A methionine on one of the target's helices lies at the center of this site, between a largely hydrophobic patch and a run of polar side chains. The target is a putative bacterial toxin-antitoxin system toxin of the PIN family, and the binder is a 92-residue minibinder.

Target: MNTAAAEKTPIIVLDTNVLVAGLCRREHSPSYRILKNIQTGRVPLALTQKLFLEYEAVLTRNRVLKLIDATSDEVQMILNALVVIARESEVHYLWRPNLRDESDNFVLETAVASGALIVTKNIRDFSSSELQFPELVISTPQQFGDLYL

Starting binder: MRRRRRRRFRRDRLFDIRFRSIFKKDFQLMERSIKRYADSGDDGGLRIFEFYLEFYDFAISMIKDPYYLKEFLSFLSKLESLLSRAKKLAKK

Folding the sequences together gives this model.
């Protein structure tokens, strides 16, 4: 009788667009699959204060509320739940963001501070960061789900 | 490393701010959404609440302070009662 060794589930940070896609709650969405495993504690989630504020700012935009079919108050309830279960880190060192999207910089800062794997729909947005932080691991939601879930 | 008599600065600021909100604001919002479903059949908010409730089982294991845990369990009990009543009313 043979059992393959399971990959340990690393602590992750979600790119904001992965969180948005997960909150759309589509049955076959890999982003939603990851979010469900965060809810149960199978996948540990990293947060910093700056990244959390970015999530709040994005998720409460009217266009995003319509996309995820939620009210602003319902988003706040979900954010409250994430705070309870997440592993919050502080950024000890301030370094200059070098990514084009400010949201990506908050994700990168959190990943470096927490030693977290970045889950993003567009790996290219973080490609220059791999040179600066060689230990940084970046995956799409599909890749992460296939390997760990 | 943490002592009962001495308070260390290193606290989870997001947790402190947001956890207090859960008991008052979030409960009131859940109550309104459950009542809307019972009154009109609009179940859009219930899927968000079911998604939100999946966090609670894990959240219990993450709350180490007995005072906060007691408050959280009380909140969950009230929420469960509200959902049970709403499902019963909607089945009519």
């Amino acid at each position: 009788m043979n059992t393959a060794a399971a990959e340990k589930t690393p602590i992750i940070v979600l790119d904001t667009n992965v969180l948005v896609a997960g909150l759309c709650r589509r049955e076959h969405s890999p982003s939603y699959r990851i979010l469900k495993n965060i809810q149960t504690g199978r996948v540990p989630l990293a947060l910093t204060q700056k990244l959390f504020l970015e999530y709040e700012a994005v998720l409460t935009r009217n266009r995003v509320l319509k996309l995820i079919d939620a009210t602003s108050d319902e988003v706040q309830m979900i954010l409250n739940a994430l705070v309870v279960i997440a592993r919050e880190s502080e950024v000890h060192y301030l370094w200059r963001p070098n990514l084009r999207d400010e949201s990506d910089n908050f994700v990168l800062e959190t990943a470096v501070a927490s030693g977290a794997l970045i889950v993003t729909k567009n790996i290219r947005d973080f490609s220059s960061s791999e040179l600066q932080f060689p230990e940084l691991v970046i995956s799409t939601p599909q890749q992460f789900g296939d390997l760990y879930l | 490393m943490r002592r009962r008599r001495r308070r260390r600065f290193r606290r989870d600021r997001l947790f402190d701010i947001r956890f207090r909100s859960i008991f008052k604001k979030d409960f009131q919002l859940m109550e309104r959404s459950i009542k809307r479903y019972a009154d009109s059949g609009d179940d859009g908010g219930l899927r968000i609440f079911e998604f939100y409730l999946e966090f609670y089982d894990f959240a219990i294991s993450m709350i180490k302070d007995p005072y906060y845990l007691k408050e959280f369990l009380s909140f969950l009990s009230k929420l469960e009662s509200l959902l049970s009543r709403a499902k019963k009313l909607a089945k009519k």

All structures and binding effects here are computed, not measured. At the start, the binder's helix 2 runs past that methionine, target Met77, while helix 3 lays aromatic side chains along target Gln39, Ile78, Ala81 and Ile85. Each variant is compared with the parent, the best design so far. Residues belong to the binder unless marked as the target's.

## Variant 1

Q: What follows from F9P, D26N and I48M, one in each helix?

A: Computed binding goes down sharply. Asn26 lacks the hydrogen bond Asp26 makes to target Asn80, and Met48 loses Ile48's packing against target Ala70 and Glu74. Position 9 makes no steady contact, but proline may disrupt helix 1.

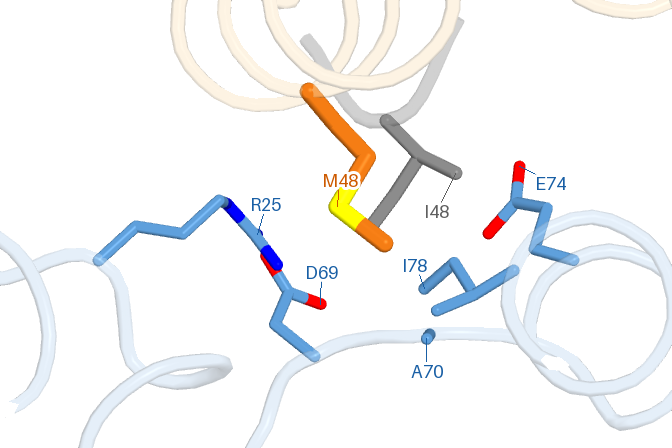
I48M near target Arg25, Glu74 and Ile78, with the old side chain gray, the new one orange and target residues blue. Each close-up shows one of several predicted models, with close polar atoms joined by dashes; the text follows the consensus of the predictions, so the two can differ.

## Variant 2

Q: How do R13M, L29A, F55I and A59N fare?

A: The variant ranks worse. The smaller Ala29 and Ile55 lose target Met77 and Leu82, respectively, while Met13 has no steady partner. Asn59 gains a hydrogen bond to the backbone of target Gln39, apparently too little to offset the lost packing.

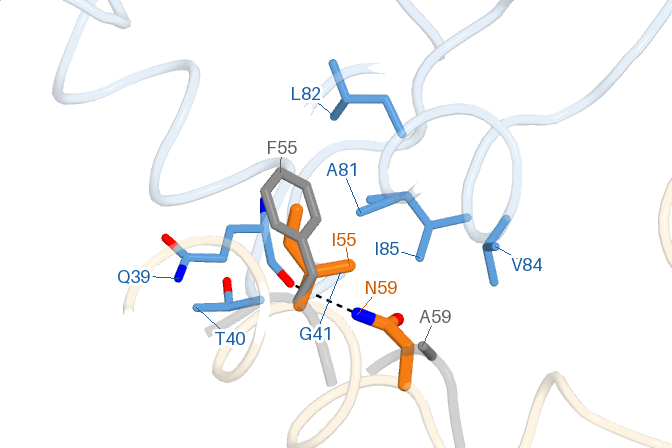
F55I and A59N beside target Gln39, Leu82 and Ile85.

## Variant 3

Q: What happens with R36Y, F51L and F58Y?

A: The modelled interface deteriorates severely, and no reliable complex emerges. Arg36 has no steady contact in the parent, but Phe51 packs against target Leu23, Tyr32, Leu35 and Ile78, a surface leucine may be too small to cover. F58Y could also contribute.

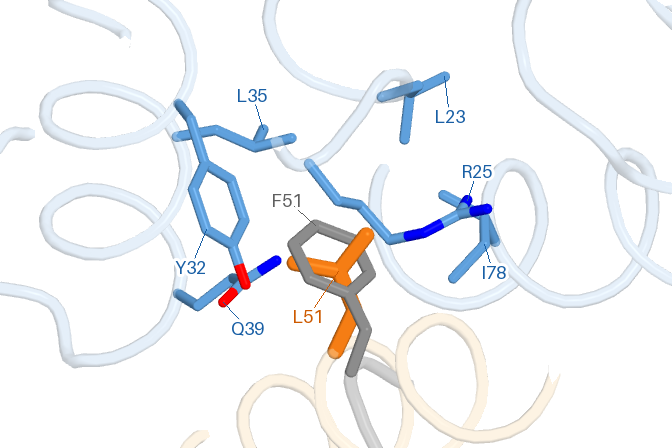
F51L among target Leu23, Tyr32, Leu35 and Ile78.

## Variant 4

Q: And D26N paired with F58Y?

A: This is predicted to be strongly deleterious, with the binder's placement uncertain. The parent's Phe58 lies against target Gln39, Thr40, Gly41 and Ile85, where an added hydroxyl may fit poorly. Asn26 also removes a charge beside target Asn80, so neither change is isolated.

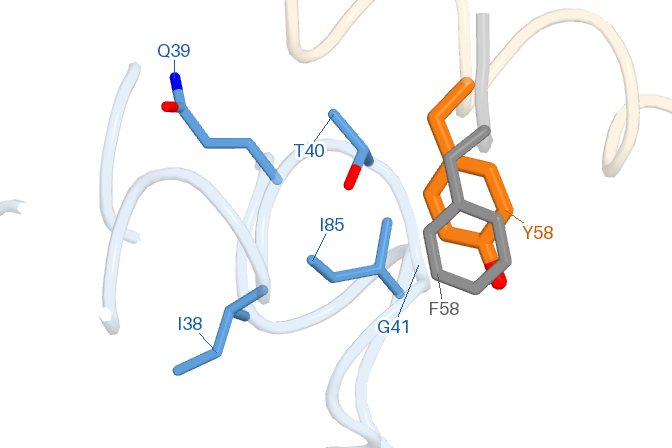
F58Y near target Gln39, Gly41 and Ile85.

## Variant 5

Q: What do two leucines, R36L and F58L, do?

A: They are expected to reduce affinity. Position 36 has no steady contact either way. Leu58 keeps target Gly41 and Ile85 but loses Gln39 and Thr40, suggesting that a flat ring spans this edge better than a branched chain.

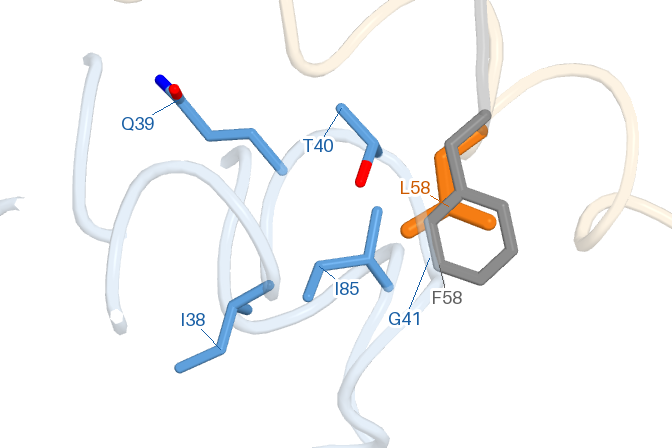
F58L beside target Gln39, Thr40, Gly41 and Ile85.

## Variant 6

Q: How does helix 2 respond to R18K and D26P?

A: The variant ranks far worse and has no dependable pose. Arg18 forms a salt bridge with target Glu56 and hydrogen bonds to target Gln76 and Asn80, a network lysine probably cannot match. Proline removes the Asp26 carboxylate and may kink the helix.

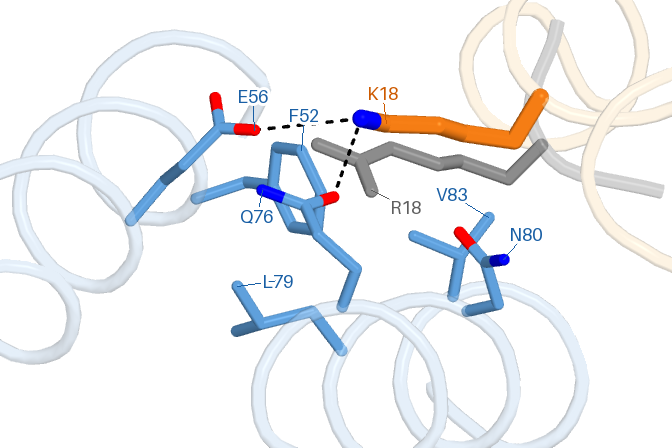
R18K near target Glu56, Gln76 and Asn80.

## Variant 7

Q: What comes of L14Q, F15L, R18W and K25Y?

A: Computed binding goes down, and the binder shifts. Gln14 gives up Leu14's packing on target Phe52 and Val83. Trp18 trades arginine's polar network for packing on target Asn80, Ala81 and Val84, seemingly a poor exchange. Leu15 keeps target Val84, and position 25 stays unengaged.

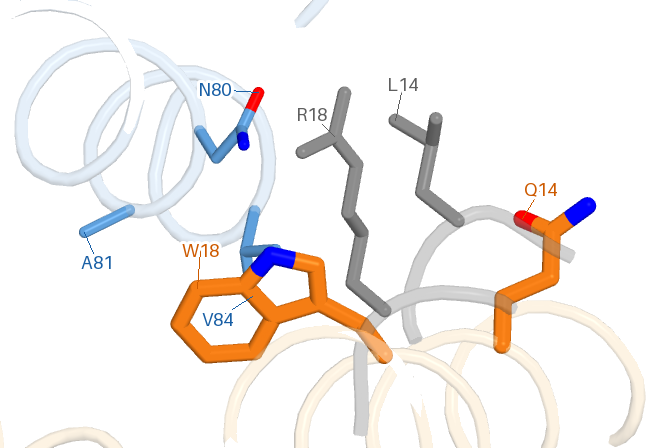
R18W and L14Q with target Asn80, Ala81 and Val84, the old binder overlaid on the new pose.

## Variant 8

Q: What about the neighboring changes F58L and A59Q?

A: Together they are predicted to be highly deleterious, leaving no trustworthy pose. Ala59 only grazes target Val84 and Ile85. Since F58L appears in the milder loss of variant 5, the longer glutamine may add crowding here.

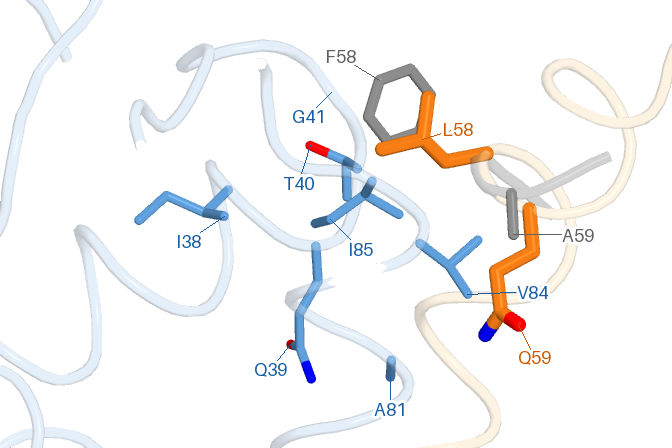
F58L and A59Q near target Gly41, Val84 and Ile85.

## Variant 9

Q: Where do R18Y, E54K and I63V lead?

A: The modelled interface deteriorates greatly. Tyr18 touches only target Val83, so the loss of arginine's salt bridge and hydrogen bonds is a plausible cause. The shorter Val63 loses target Val84, while Lys54 still packs on target Gln39.

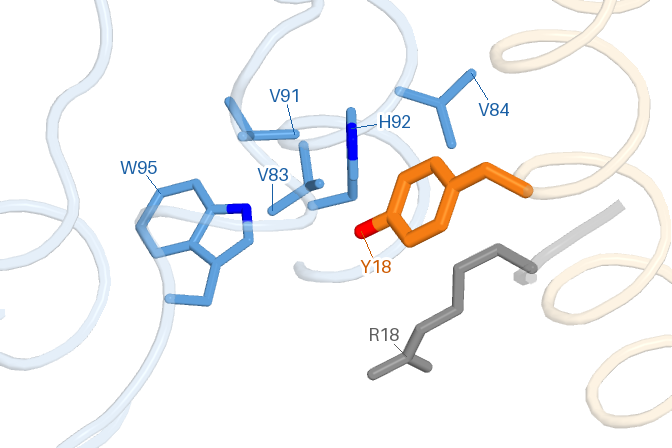
R18Y with target Val83 and Val84, the old binder overlaid on the new pose.

## Variant 10

Q: What is the effect of R2K, R4S, Y37R and I48M?

A: They are predicted to be beneficial, and the variant becomes the parent. Arg37 makes a salt bridge with target Glu74, where tyrosine had no steady contact, and this charge pairing may drive the gain. The pose shifts, with Met48 keeping target Arg25, Ala70 and Glu74 but leaving Ile78. Positions 2 and 4 remain unengaged.

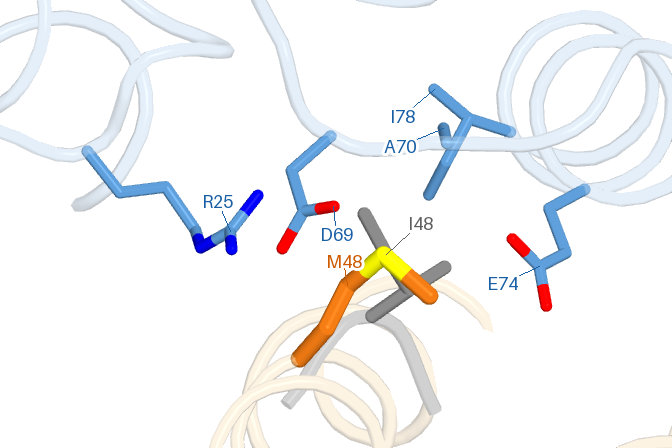
I48M beside target Arg25, Ala70 and Glu74.

## Variant 11

Q: How do M30L and F55E compare with this parent?

A: They rank far worse, with no convincing complex. Met30 packs on target Met77, and Phe55 on target Ile78, Leu82 and Ile85. A carboxylate among those nonpolar groups could be costly, though the branching of Leu30 may matter too.

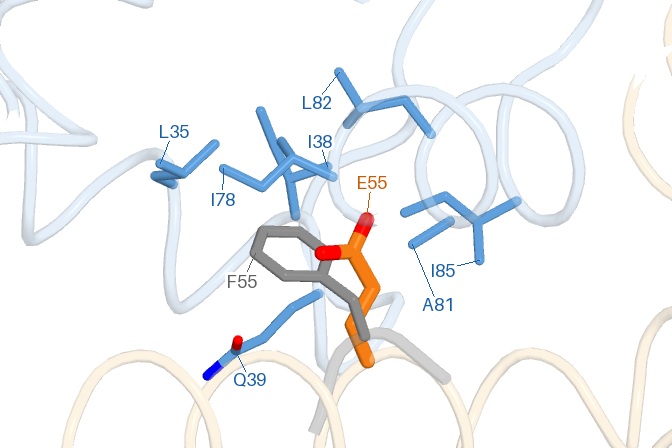
F55E facing target Ile78, Leu82 and Ile85.

## Variant 12

Q: What if F55E comes with F23L, F49L and Y52I?

A: The set is predicted to be about neutral. Leu23 loses target Asn80, Ala81 and Val84, and Glu55 loses target Leu82 and Ile85. Leu49 keeps target Glu74, Ile52 adds target Met77, and Glu54 pairs with target Lys36. These gains may compensate, so glutamate at 55 is tolerable in some settings. The parent stays.

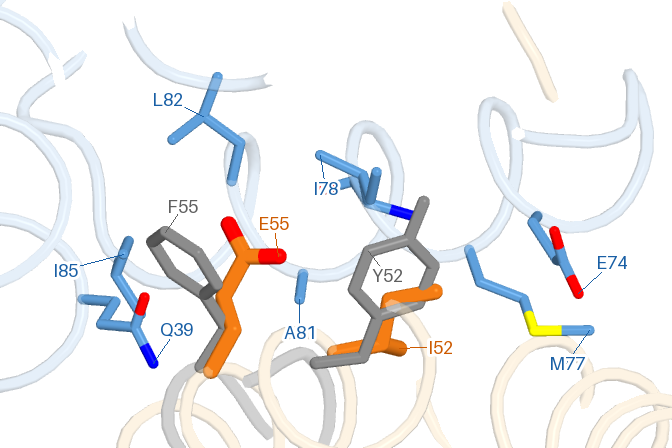
F55E and Y52I near target Met77, Ile78 and Ala81.

## Variant 13

Q: What results from D26A and F58N?

A: A large reduction in affinity is expected. The pose moves, Ala26 loses both the packing on target Met77 and the hydrogen bond to target Asn80, and Asn58 merely brushes the patch around target Gly41. Both replacements seem too small.

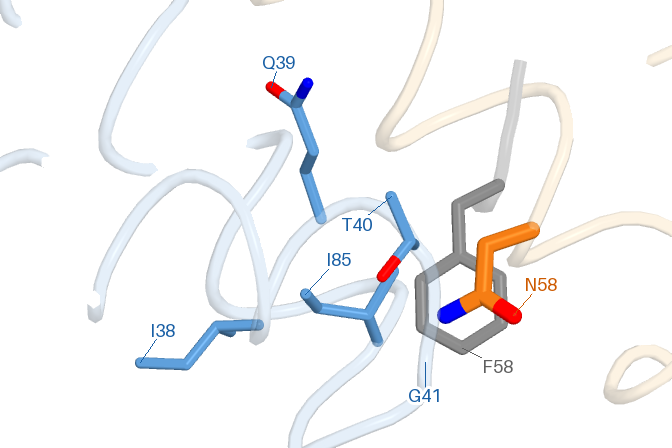
F58N near target Gln39, Gly41 and Ile85.

## Variant 14

Q: How do R5F and R7Q in helix 1 fare with F49L?

A: Computed binding goes up, and all three are carried forward. Positions 5 and 7 show no steady contact before or after, and Leu49 packs on target Glu74 as phenylalanine does. Arg36 gains a salt bridge to that glutamate, but the changed residues' own contacts leave the gain unexplained.

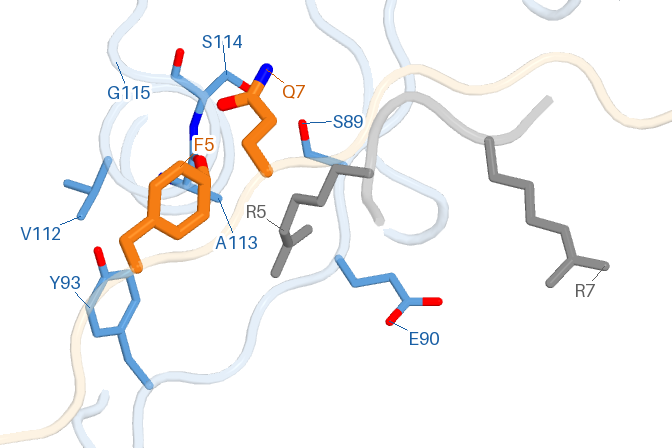
R5F and R7Q with target Glu90 and Tyr93, the old binder overlaid on the new pose.

## Variant 15

Q: What do F5W and E54N bring?

A: The variant ranks about level with the parent, which is retained. Trp5 settles against target Leu47, Thr48, Gln49 and Val83, and Asn54 keeps the contact with target Gln39. The added packing brings no clear predicted advantage.

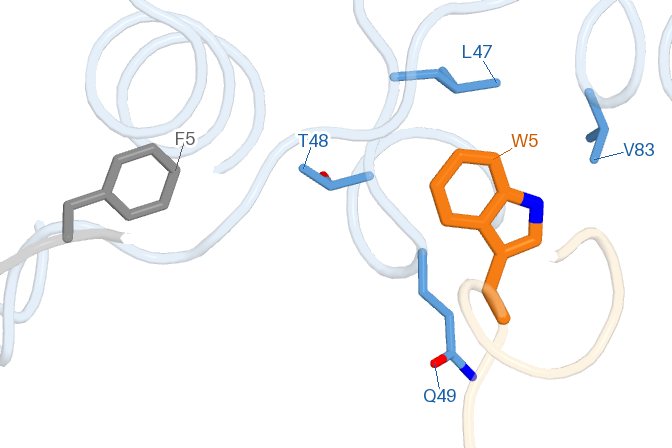
F5W beside target Leu47, Gln49 and Val83, the old binder overlaid on the new pose.

## Variant 16

Q: How does helix 3 take G45H and Y52I?

A: The modelled interface improves, giving a new parent. Where glycine hardly reaches the target, His45 packs on target Ala70 and hydrogen-bonds to target Glu74, which loses its bonds to Ser33 and Arg36. Ile52 keeps target Glu74 and Ile78 and adds Met77, suggesting a better nonpolar fit. Neither change can be credited alone.

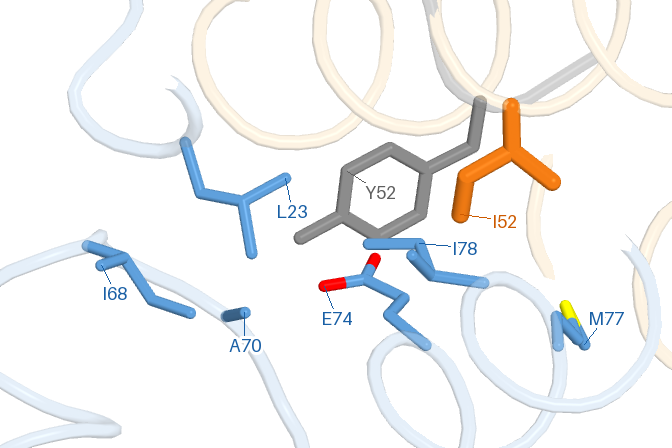
Y52I against target Glu74, Met77 and Ile78.

## Variant 17

Q: What follows from R6E, F9Y, R11K and D26N?

A: Computed binding falls steeply as the pose shifts. Lys11 lacks Arg11's hydrogen bonds to the backbone of target Val84 and Ala86, Tyr9 loses target Val83, and Asn26 leaves target Met77 and Asn80 for Gln76. Glu6 may also be repelled by target Glu88 and Glu90.

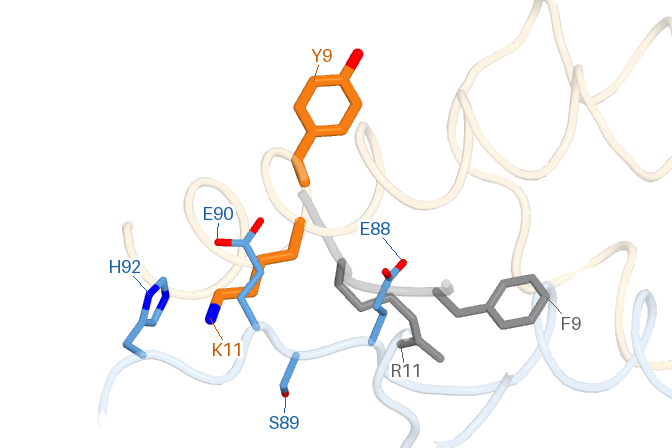
R11K and F9Y with target Glu88 and Glu90, the old binder overlaid on the new pose.

## What the target wants

Variant 16 is the best overall, ranking far better than the start with a confidently predicted interface. It carries R2K, R4S, R5F, R7Q, Y37R, G45H, I48M, F49L and Y52I.

Final binder: MKRSFRQRFRRDRLFDIRFRSIFKKDFQLMERSIKRRADSGDDGHLRMLEFILEFYDFAISMIKDPYYLKEFLSFLSKLESLLSRAKKLAKK

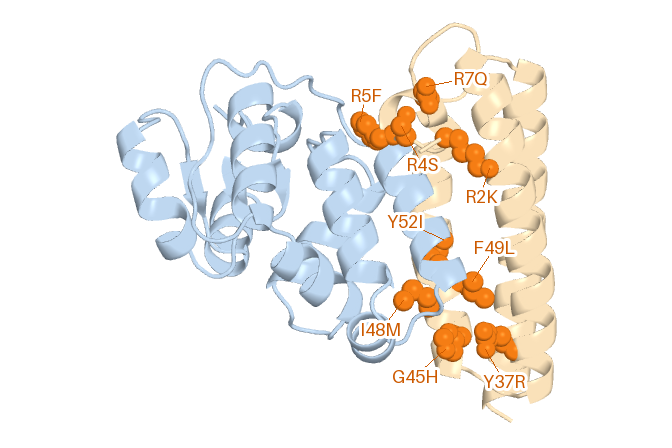
The final complex, with the target pale blue, the binder pale orange and side chains that differ from the start as orange spheres.

The predictions favor a hydrophobic face on helix 3: Phe51 against target Leu23, Tyr32 and Leu35, Ile52 on target Met77 and Ile78, Phe55 over target Leu82 and Ile85, and Phe58 beside target Gly41. In the final model, Phe5 and Phe9 also cover target Val83, while Phe15, Phe19 and Phe23 gather around target Val84.

Polar groups border this core. The models favor Asp26 at target Asn80, Arg11 at the backbone of target Val84 and Ala86, and a hydrogen-bond donor or positive charge near target Glu74, finally supplied by His45.

The predictions argue against prolines within helices, a bulky residue at 59, and replacing Phe58, Asp26 or Arg18, although Arg18 makes no steady contact in the final model. Every variant combines changes, so these preferences remain inferences.